Student: How does this starting minibinder sit on its target, a bacterial response regulatory domain-containing protein?

Target: MSNRILYIDDEDDIREVAEMALELDPSFVVRTCGSGREGLMAAREWQPDLIMLDVMMPELDGPGVLELLRQDAATAAIPVVFITARTQAHEVARLHELGARGVLAKPFDAMTLAQQVRGFLDG

Starting design: SISERELKRMAFLKFLEYIKKGDDLSDEKTRERVVEEIAVQLGATSPEAKKIIRDLALAIVKMMQ

Here is the predicted structure of the unmutated complex.
Amino acid sequence: MSNRILYIDDEDDIREVAEMALELDPSFVVRTCGSGREGLMAAREWQPDLIMLDVMMPELDGPGVLELLRQDAATAAIPVVFITARTQAHEVARLHELGARGVLAKPFDAMTLAQQVRGFLDG
Amino acid sequence: SISERELKRMAFLKFLEYIKKGDDLSDEKTRERVVEEIAVQLGATSPEAKKIIRDLALAIVKMMQ
Repeated sequence: MSNRILYIDDEDDIREVAEMALELDPSFVVRTCGSGREGLMAAREWQPDLIMLDVMMPELDGPGVLELLRQDAATAAIPVVFITARTQAHEVARLHELGARGVLAKPFDAMTLAQQVRGFLDG
Repeated sequence: SISERELKRMAFLKFLEYIKKGDDLSDEKTRERVVEEIAVQLGATSPEAKKIIRDLALAIVKMMQ
């Protein structure tokens, strides 16, 4: 069964490499968005099975996107995994308090990213 | 036909092979050698194609470091 992964990150080159890294799992169908606003629209339209969400983005950041996702019944149940360069314990705890399914560090290993994400889908 | 996206996907897989063998793409001399070798392997040796391959290498380094 295919799993839809939506990756939201405002950095074009990082987003492109993440897409290719995720596609190493042939069961993943991957879409990417370059902003939080695009991500919200894509989440509603495409109904991903999991959203990977950059924390630091201009205008509407990752925590802001998650809050809005949870307020919309059409997207409220979609699991969200944050990707962050800030991995101090209190920052990670804050993201989990917001309802994140998980938190992954930046930089991440292009060779193992898909396996890590598979872990959040499978339980 | 070979698109920029297809070139990037093929190059991405090649870079992973080099990384598995222990090549350090963060080292500029290693990176330039690997880019040239991949360009030849893929038949994509124009200056434009090499720039695409090189920019991908730099993006991979940024993500892994």

Tutor: The structures and outcomes here are all computed predictions, not laboratory measurements. On binder helix 1, Arg5, Lys8 and Arg9 form salt bridges with the target's acidic Glu16, Glu19 and Glu23. Binder Phe12 nestles among target Met20, Ala21, Leu24 and Ala110, and Leu16 meets target Met111. On helix 3, Leu56, Ala59 and Ile60 rest against target Met20, Asp13 and Val17, respectively. Binder Lys62 reaches target Glu11 and Ile14, while Met63 covers target Ile14, Val17 and Phe108.

Student: What does the first step, R9N+L13W, do?

Tutor: It is expected to hurt badly. The binder gives up Arg9, which pairs with target Glu23, and takes a bulky tryptophan where Leu13 grazes target Leu24. No reliable placement emerges, so the new contacts are unknown.

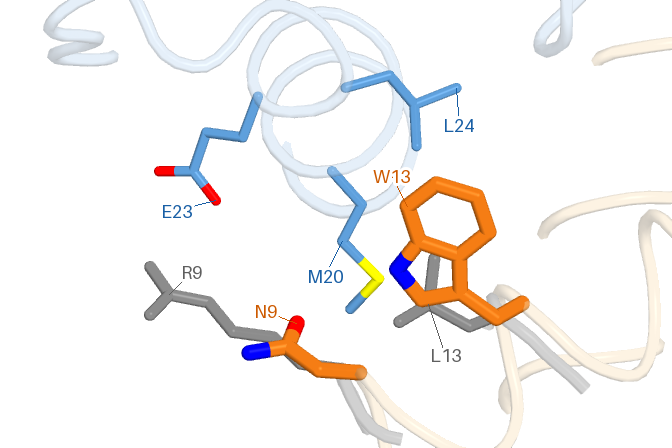
R9N+L13W near target Met20, Glu23 and Leu24, with old side chains gray, new ones orange and target residues blue. These views use one predicted model apiece and draw its polar contacts as dashes; some don't hold up in repeat predictions, and the text doesn't count them.

Student: And D23Y+S26A?

Tutor: That should make little difference, so we keep the starting design. Both positions lie in a binder loop and have no lasting contact with the target before or after.

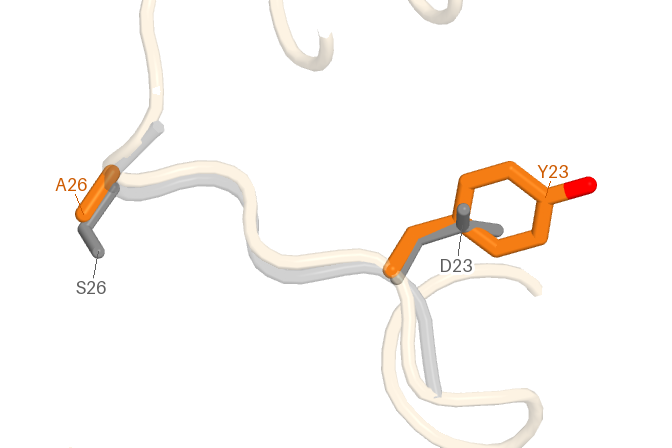
D23Y+S26A, with no target residue close enough to draw.

Student: What about F12M+M63Y?

Tutor: This is expected to hurt greatly, leaving no dependable binding arrangement. It alters the binder's main hydrophobic contacts on helices 1 and 3 together, so neither substitution can be singled out.

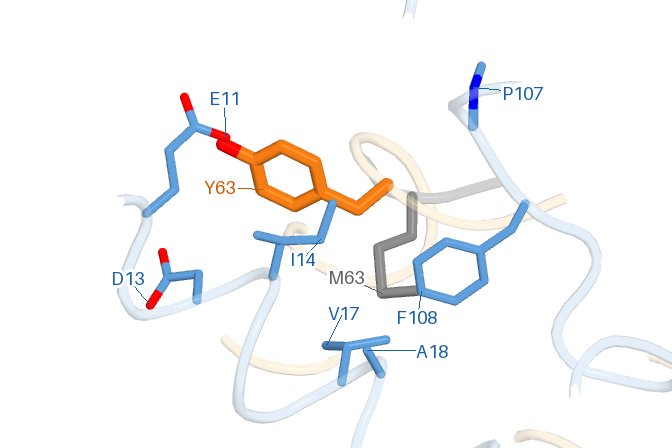
M63Y beside target Ile14, Val17 and Phe108.

Student: How does K8N+K62N fare?

Tutor: It is expected to hurt. Binder Asn8 offers target Glu16 a hydrogen bond in place of a salt bridge, and Asn62 loses target Glu11 and Ile14, only brushing Pro107. Positive charge probably suits this acidic surface better.

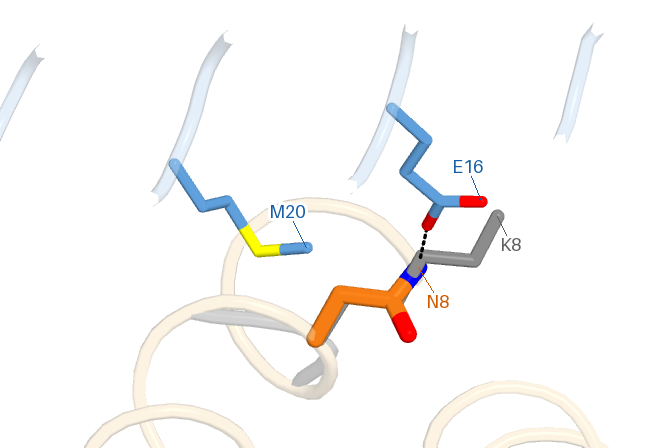
K8N near target Glu16 and Met20.

Student: What happens with E28A+M63V?

Tutor: It is expected to help greatly, and becomes the working design. Binder position 28, on helix 2, stays off the interface. Val63 keeps methionine's contacts with target Ile14, Val17 and Phe108, and its backbone now hydrogen-bonds to that of Phe108. Closer seating may explain the gain, though valine is not tested alone.

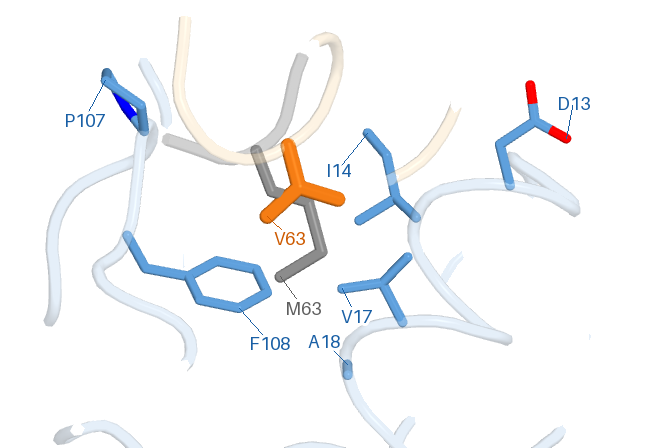
M63V among target Ile14, Val17 and Phe108.

Student: From there, what does R9N+V63I do?

Tutor: The pair is expected to hurt severely. Binder Asn9 loses the salt bridge to target Glu23 and just skims Met20. Ile63 retains valine's hydrophobic partners but lacks the backbone hydrogen bond. Either loss could matter.

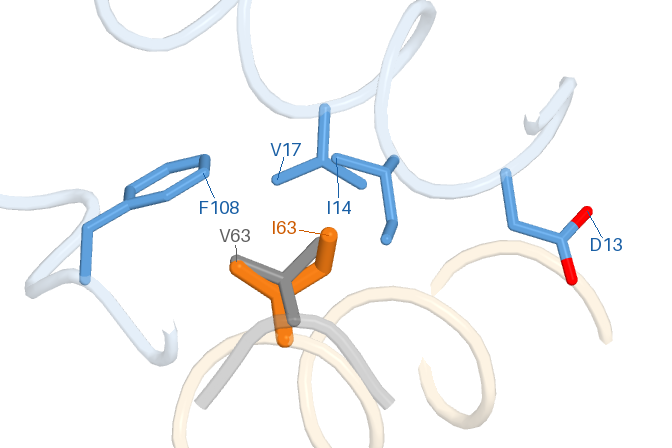
V63I beside target Ile14, Val17 and Phe108.

Student: And L13V+L16Y, on helix 1?

Tutor: That is expected to hurt a lot. Binder Val13 still grazes target Leu24, while Tyr16 trades target Leu24 for Ala110 and keeps Met111. Binder Ile60 also leaves target Val17, so the larger ring may shift the fit.

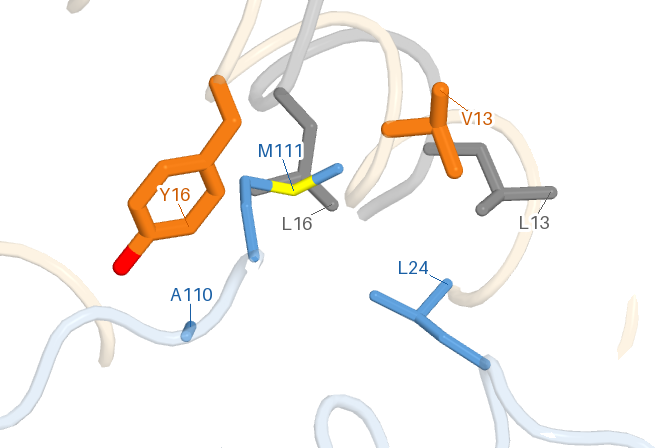
L13V+L16Y near target Leu24, Ala110 and Met111.

Student: What about A59K+M64L, on helix 3?

Tutor: This step is expected to help, and both substitutions join the working design. Binder Lys59 stays against target Asp13 and adds a salt bridge to Glu16. Where Met64 lies against the target's acidic Asp109, Leu64 reaches target Val17, Phe108 and Ala110, more natural company for a hydrocarbon. These gains apparently outweigh some lost packing at binder Phe12 and Ile60.

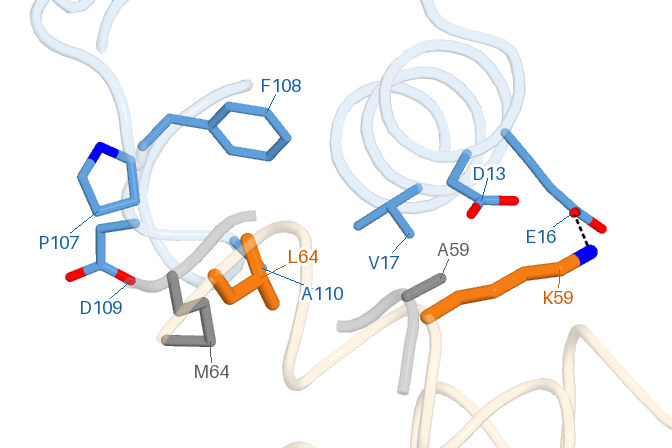
A59K+M64L with target Asp13, Glu16, Val17, Phe108 and Ala110.

Student: How does K62Q+V63L compare?

Tutor: It is expected to hurt sharply. Binder Lys62 now forms a salt bridge with target Asp13, whereas neutral Gln62 holds no lasting contact. Leu63 keeps the hydrophobic patch but also loses target Asp13, and binder Lys20, Leu56 and Leu64 shed contacts.

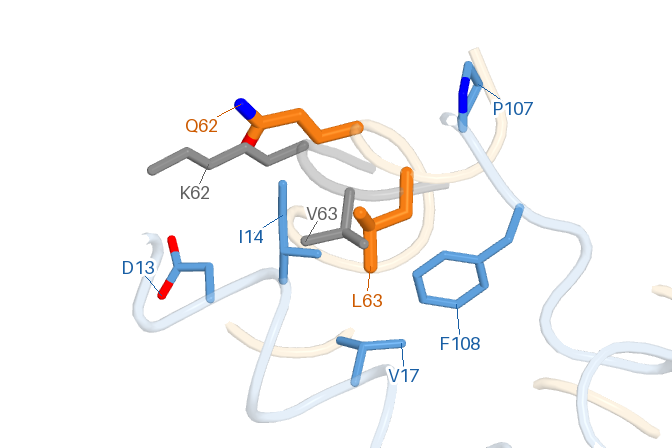
K62Q+V63L near target Asp13, Ile14, Val17 and Phe108.

Student: And F12S+I19V?

Tutor: It is expected to hurt heavily, and the binder cannot be placed with confidence. Small, polar serine presumably cannot replace Phe12 against target Met20 and Ala21. Binder Ile19 only brushes target Met111, but its change may contribute.

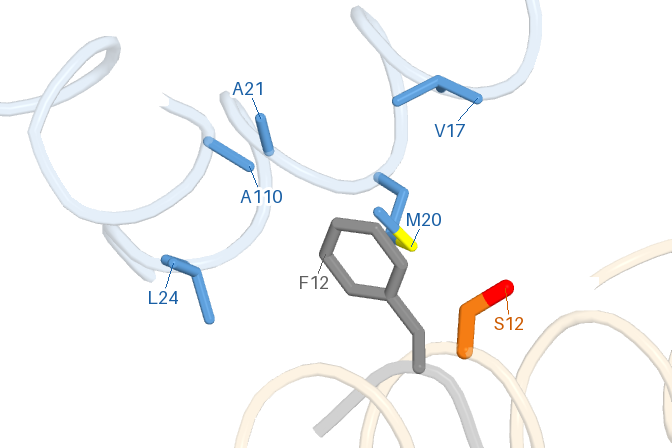
F12S facing target Met20, Ala21 and Leu24.

Student: What comes of R9K+F12Y?

Tutor: These are expected to hurt. Binder Tyr12 keeps target Met20 and Ala21 and adds Leu24, but Lys9 loses the bridge to target Glu23. Arginine's reach may matter, or the new hydroxyl may sit poorly among nonpolar neighbors.

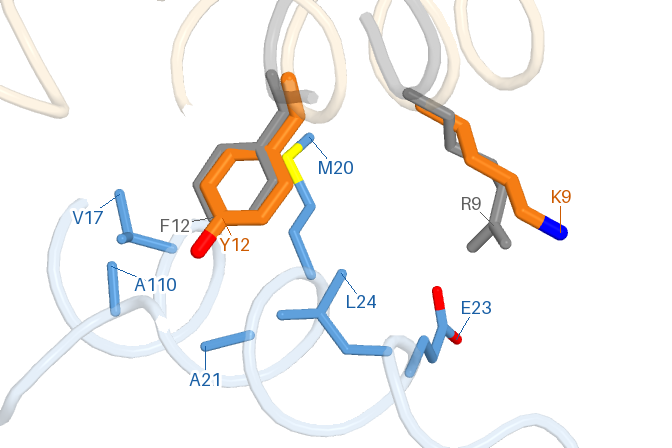
R9K+F12Y near target Met20, Ala21, Glu23 and Leu24.

Student: What about F12I+K59R?

Tutor: That is expected to hurt badly. The binder loses its ring against target Met20 and Ala21 and reshapes the charged group facing Glu16. Without a trustworthy placement, contacts cannot tell us why it suffers.

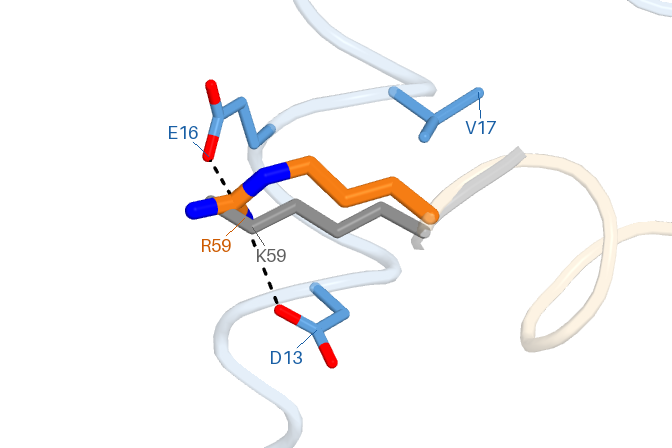
K59R beside target Asp13, Glu16 and Val17.

Student: And L56Y+K59N?

Tutor: This step is expected to hurt greatly. Binder Tyr56 extends its contact from target Met20 to Glu16 and Val17, while Asn59 reduces the bridge with target Glu16 to a hydrogen bond. The added packing seems not to repay the lost charge.

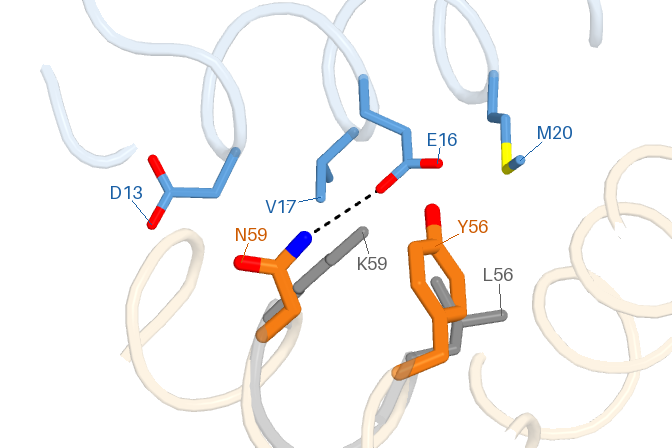
L56Y+K59N with target Asp13, Glu16, Val17 and Met20.

Student: How does K8R+K59Y turn out?

Tutor: It is expected to hurt a great deal. Binder Arg8 preserves its bridge to target Glu16, but Tyr59 lies against target Asp13 and Glu16 with no charge to offer. Binder Val63 and Leu64 lose some packing too. This again hints that Lys59 matters.

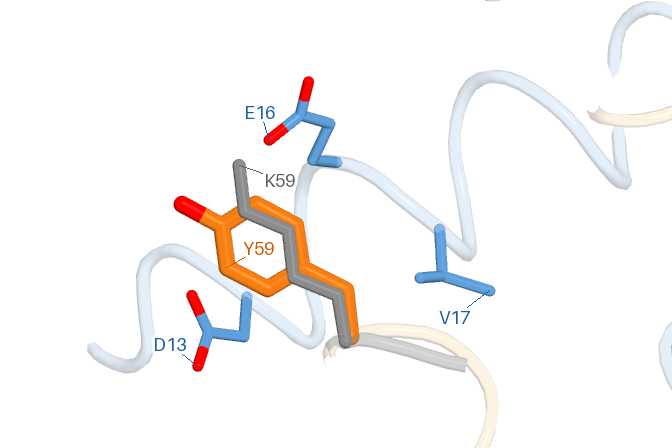
K59Y near target Asp13, Glu16 and Val17.

Student: What does V63F+L64M do?

Tutor: It is expected to be roughly neutral, so the working design stands. Binder Phe63 leaves target Asp13, keeps the hydrophobic patch and adds Ala18 and Ala110. Met64 withdraws from target Val17 and Phe108 toward Asp109. Gains and losses may cancel, but position 63 can evidently hold a large ring.

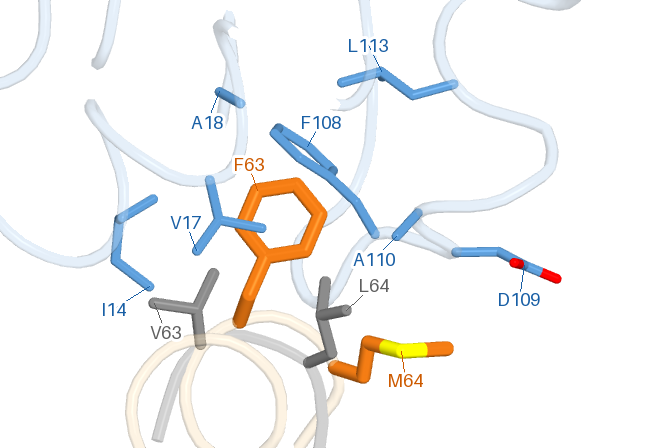
V63F+L64M among target Val17, Ala18, Phe108, Asp109 and Ala110.

Student: And K20A+L64R?

Tutor: Together they are expected to hurt. On binder helix 1, Ala20 hardly reaches target Met111, which lysine leans on. Arg64 abandons target Val17, Phe108 and Ala110 and merely skims Pro107, plausibly because charge suits that nonpolar patch poorly.

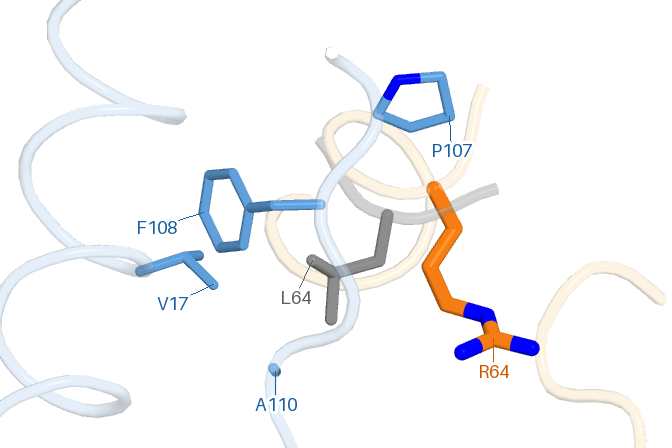
L64R near target Val17, Pro107, Phe108 and Ala110.

Student: What about F12I+L64H?

Tutor: It is expected to hurt severely. Binder Ile12 holds target Met20 but loses Ala21. His64 hydrogen-bonds to the backbone of target Ala110, yet exchanges Val17 and Phe108 for Asp109. Reduced hydrophobic burial is a likely cause.

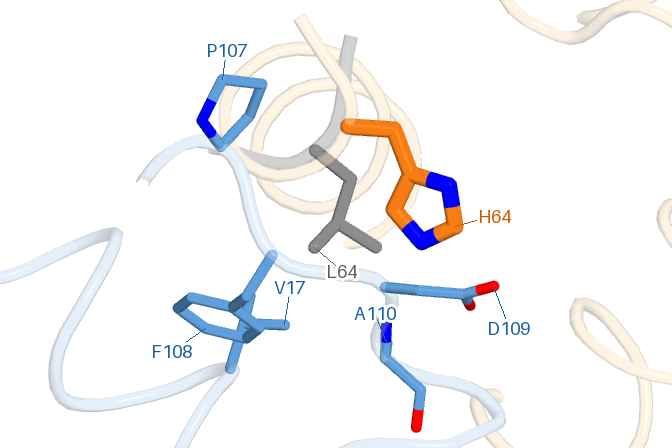
L64H beside target Val17, Phe108, Asp109 and Ala110.

Student: And K59L+V63Y?

Tutor: That is expected to hurt a lot. Binder Leu59 gains target Val17 but forfeits the Glu16 bridge. Tyr63 loses target Val17 and Phe108, and binder Lys62 no longer pairs with target Asp13. Since phenylalanine is tolerated at 63, tyrosine's hydroxyl is a likelier problem than its size.

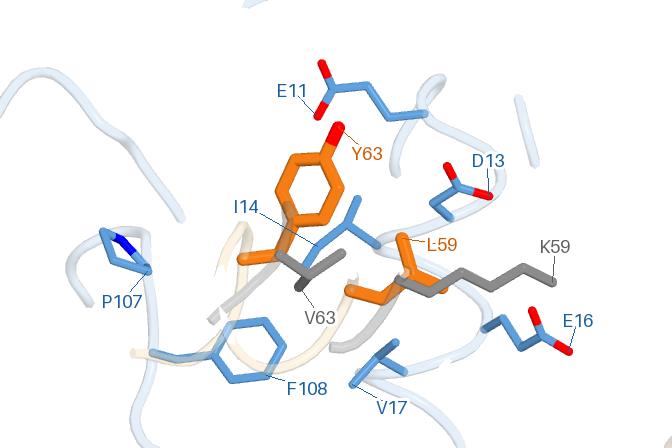
K59L+V63Y with target Asp13, Ile14, Glu16, Val17 and Phe108.

Student: Which design comes out best overall?

Tutor: The one carrying E28A+A59K+M63V+M64L, which is predicted to be far better than the start and has a confidently modelled interface.

Final design: SISERELKRMAFLKFLEYIKKGDDLSDAKTRERVVEEIAVQLGATSPEAKKIIRDLALKIVKVLQ

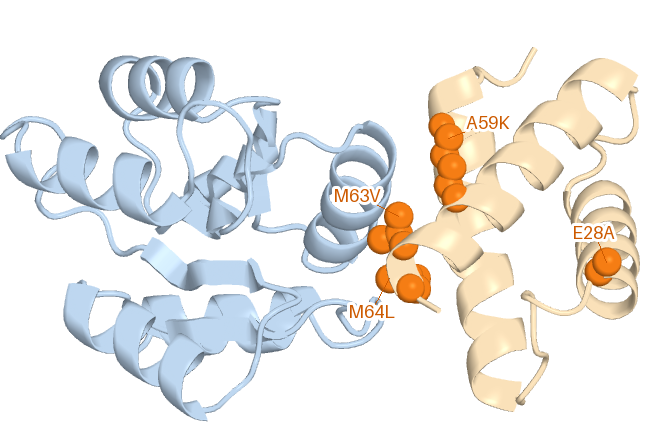
The final complex, with the target pale blue, the binder pale orange and side chains that differ from the start as orange spheres.

Student: So what does this target want from a binder?

Tutor: The predictions favor a hydrophobic center edged with positive charge. In the center, they favor binder Phe12 against target Met20 and Ala21, Val63 against target Ile14, Val17 and Phe108, and Leu64 against target Val17, Phe108 and Ala110. Binder Leu16 and Lys20 cover target Met111, and Leu56 covers target Met20. At the edge, binder Arg5 and Arg9 pair with target Glu23, Lys8 and Lys59 with target Glu16, and Lys62 with target Asp13.

Because substitutions come in pairs, preferences at single positions remain inferences. Still, the predictions disfavor neutralizing those salt bridges, replacing binder Phe12, putting polar side chains at 64, or placing tyrosine at 16, 56 or 63. At 63, hydrophobicity alone seems insufficient: designs with valine or phenylalanine fare well, while those with isoleucine or leucine fall far behind.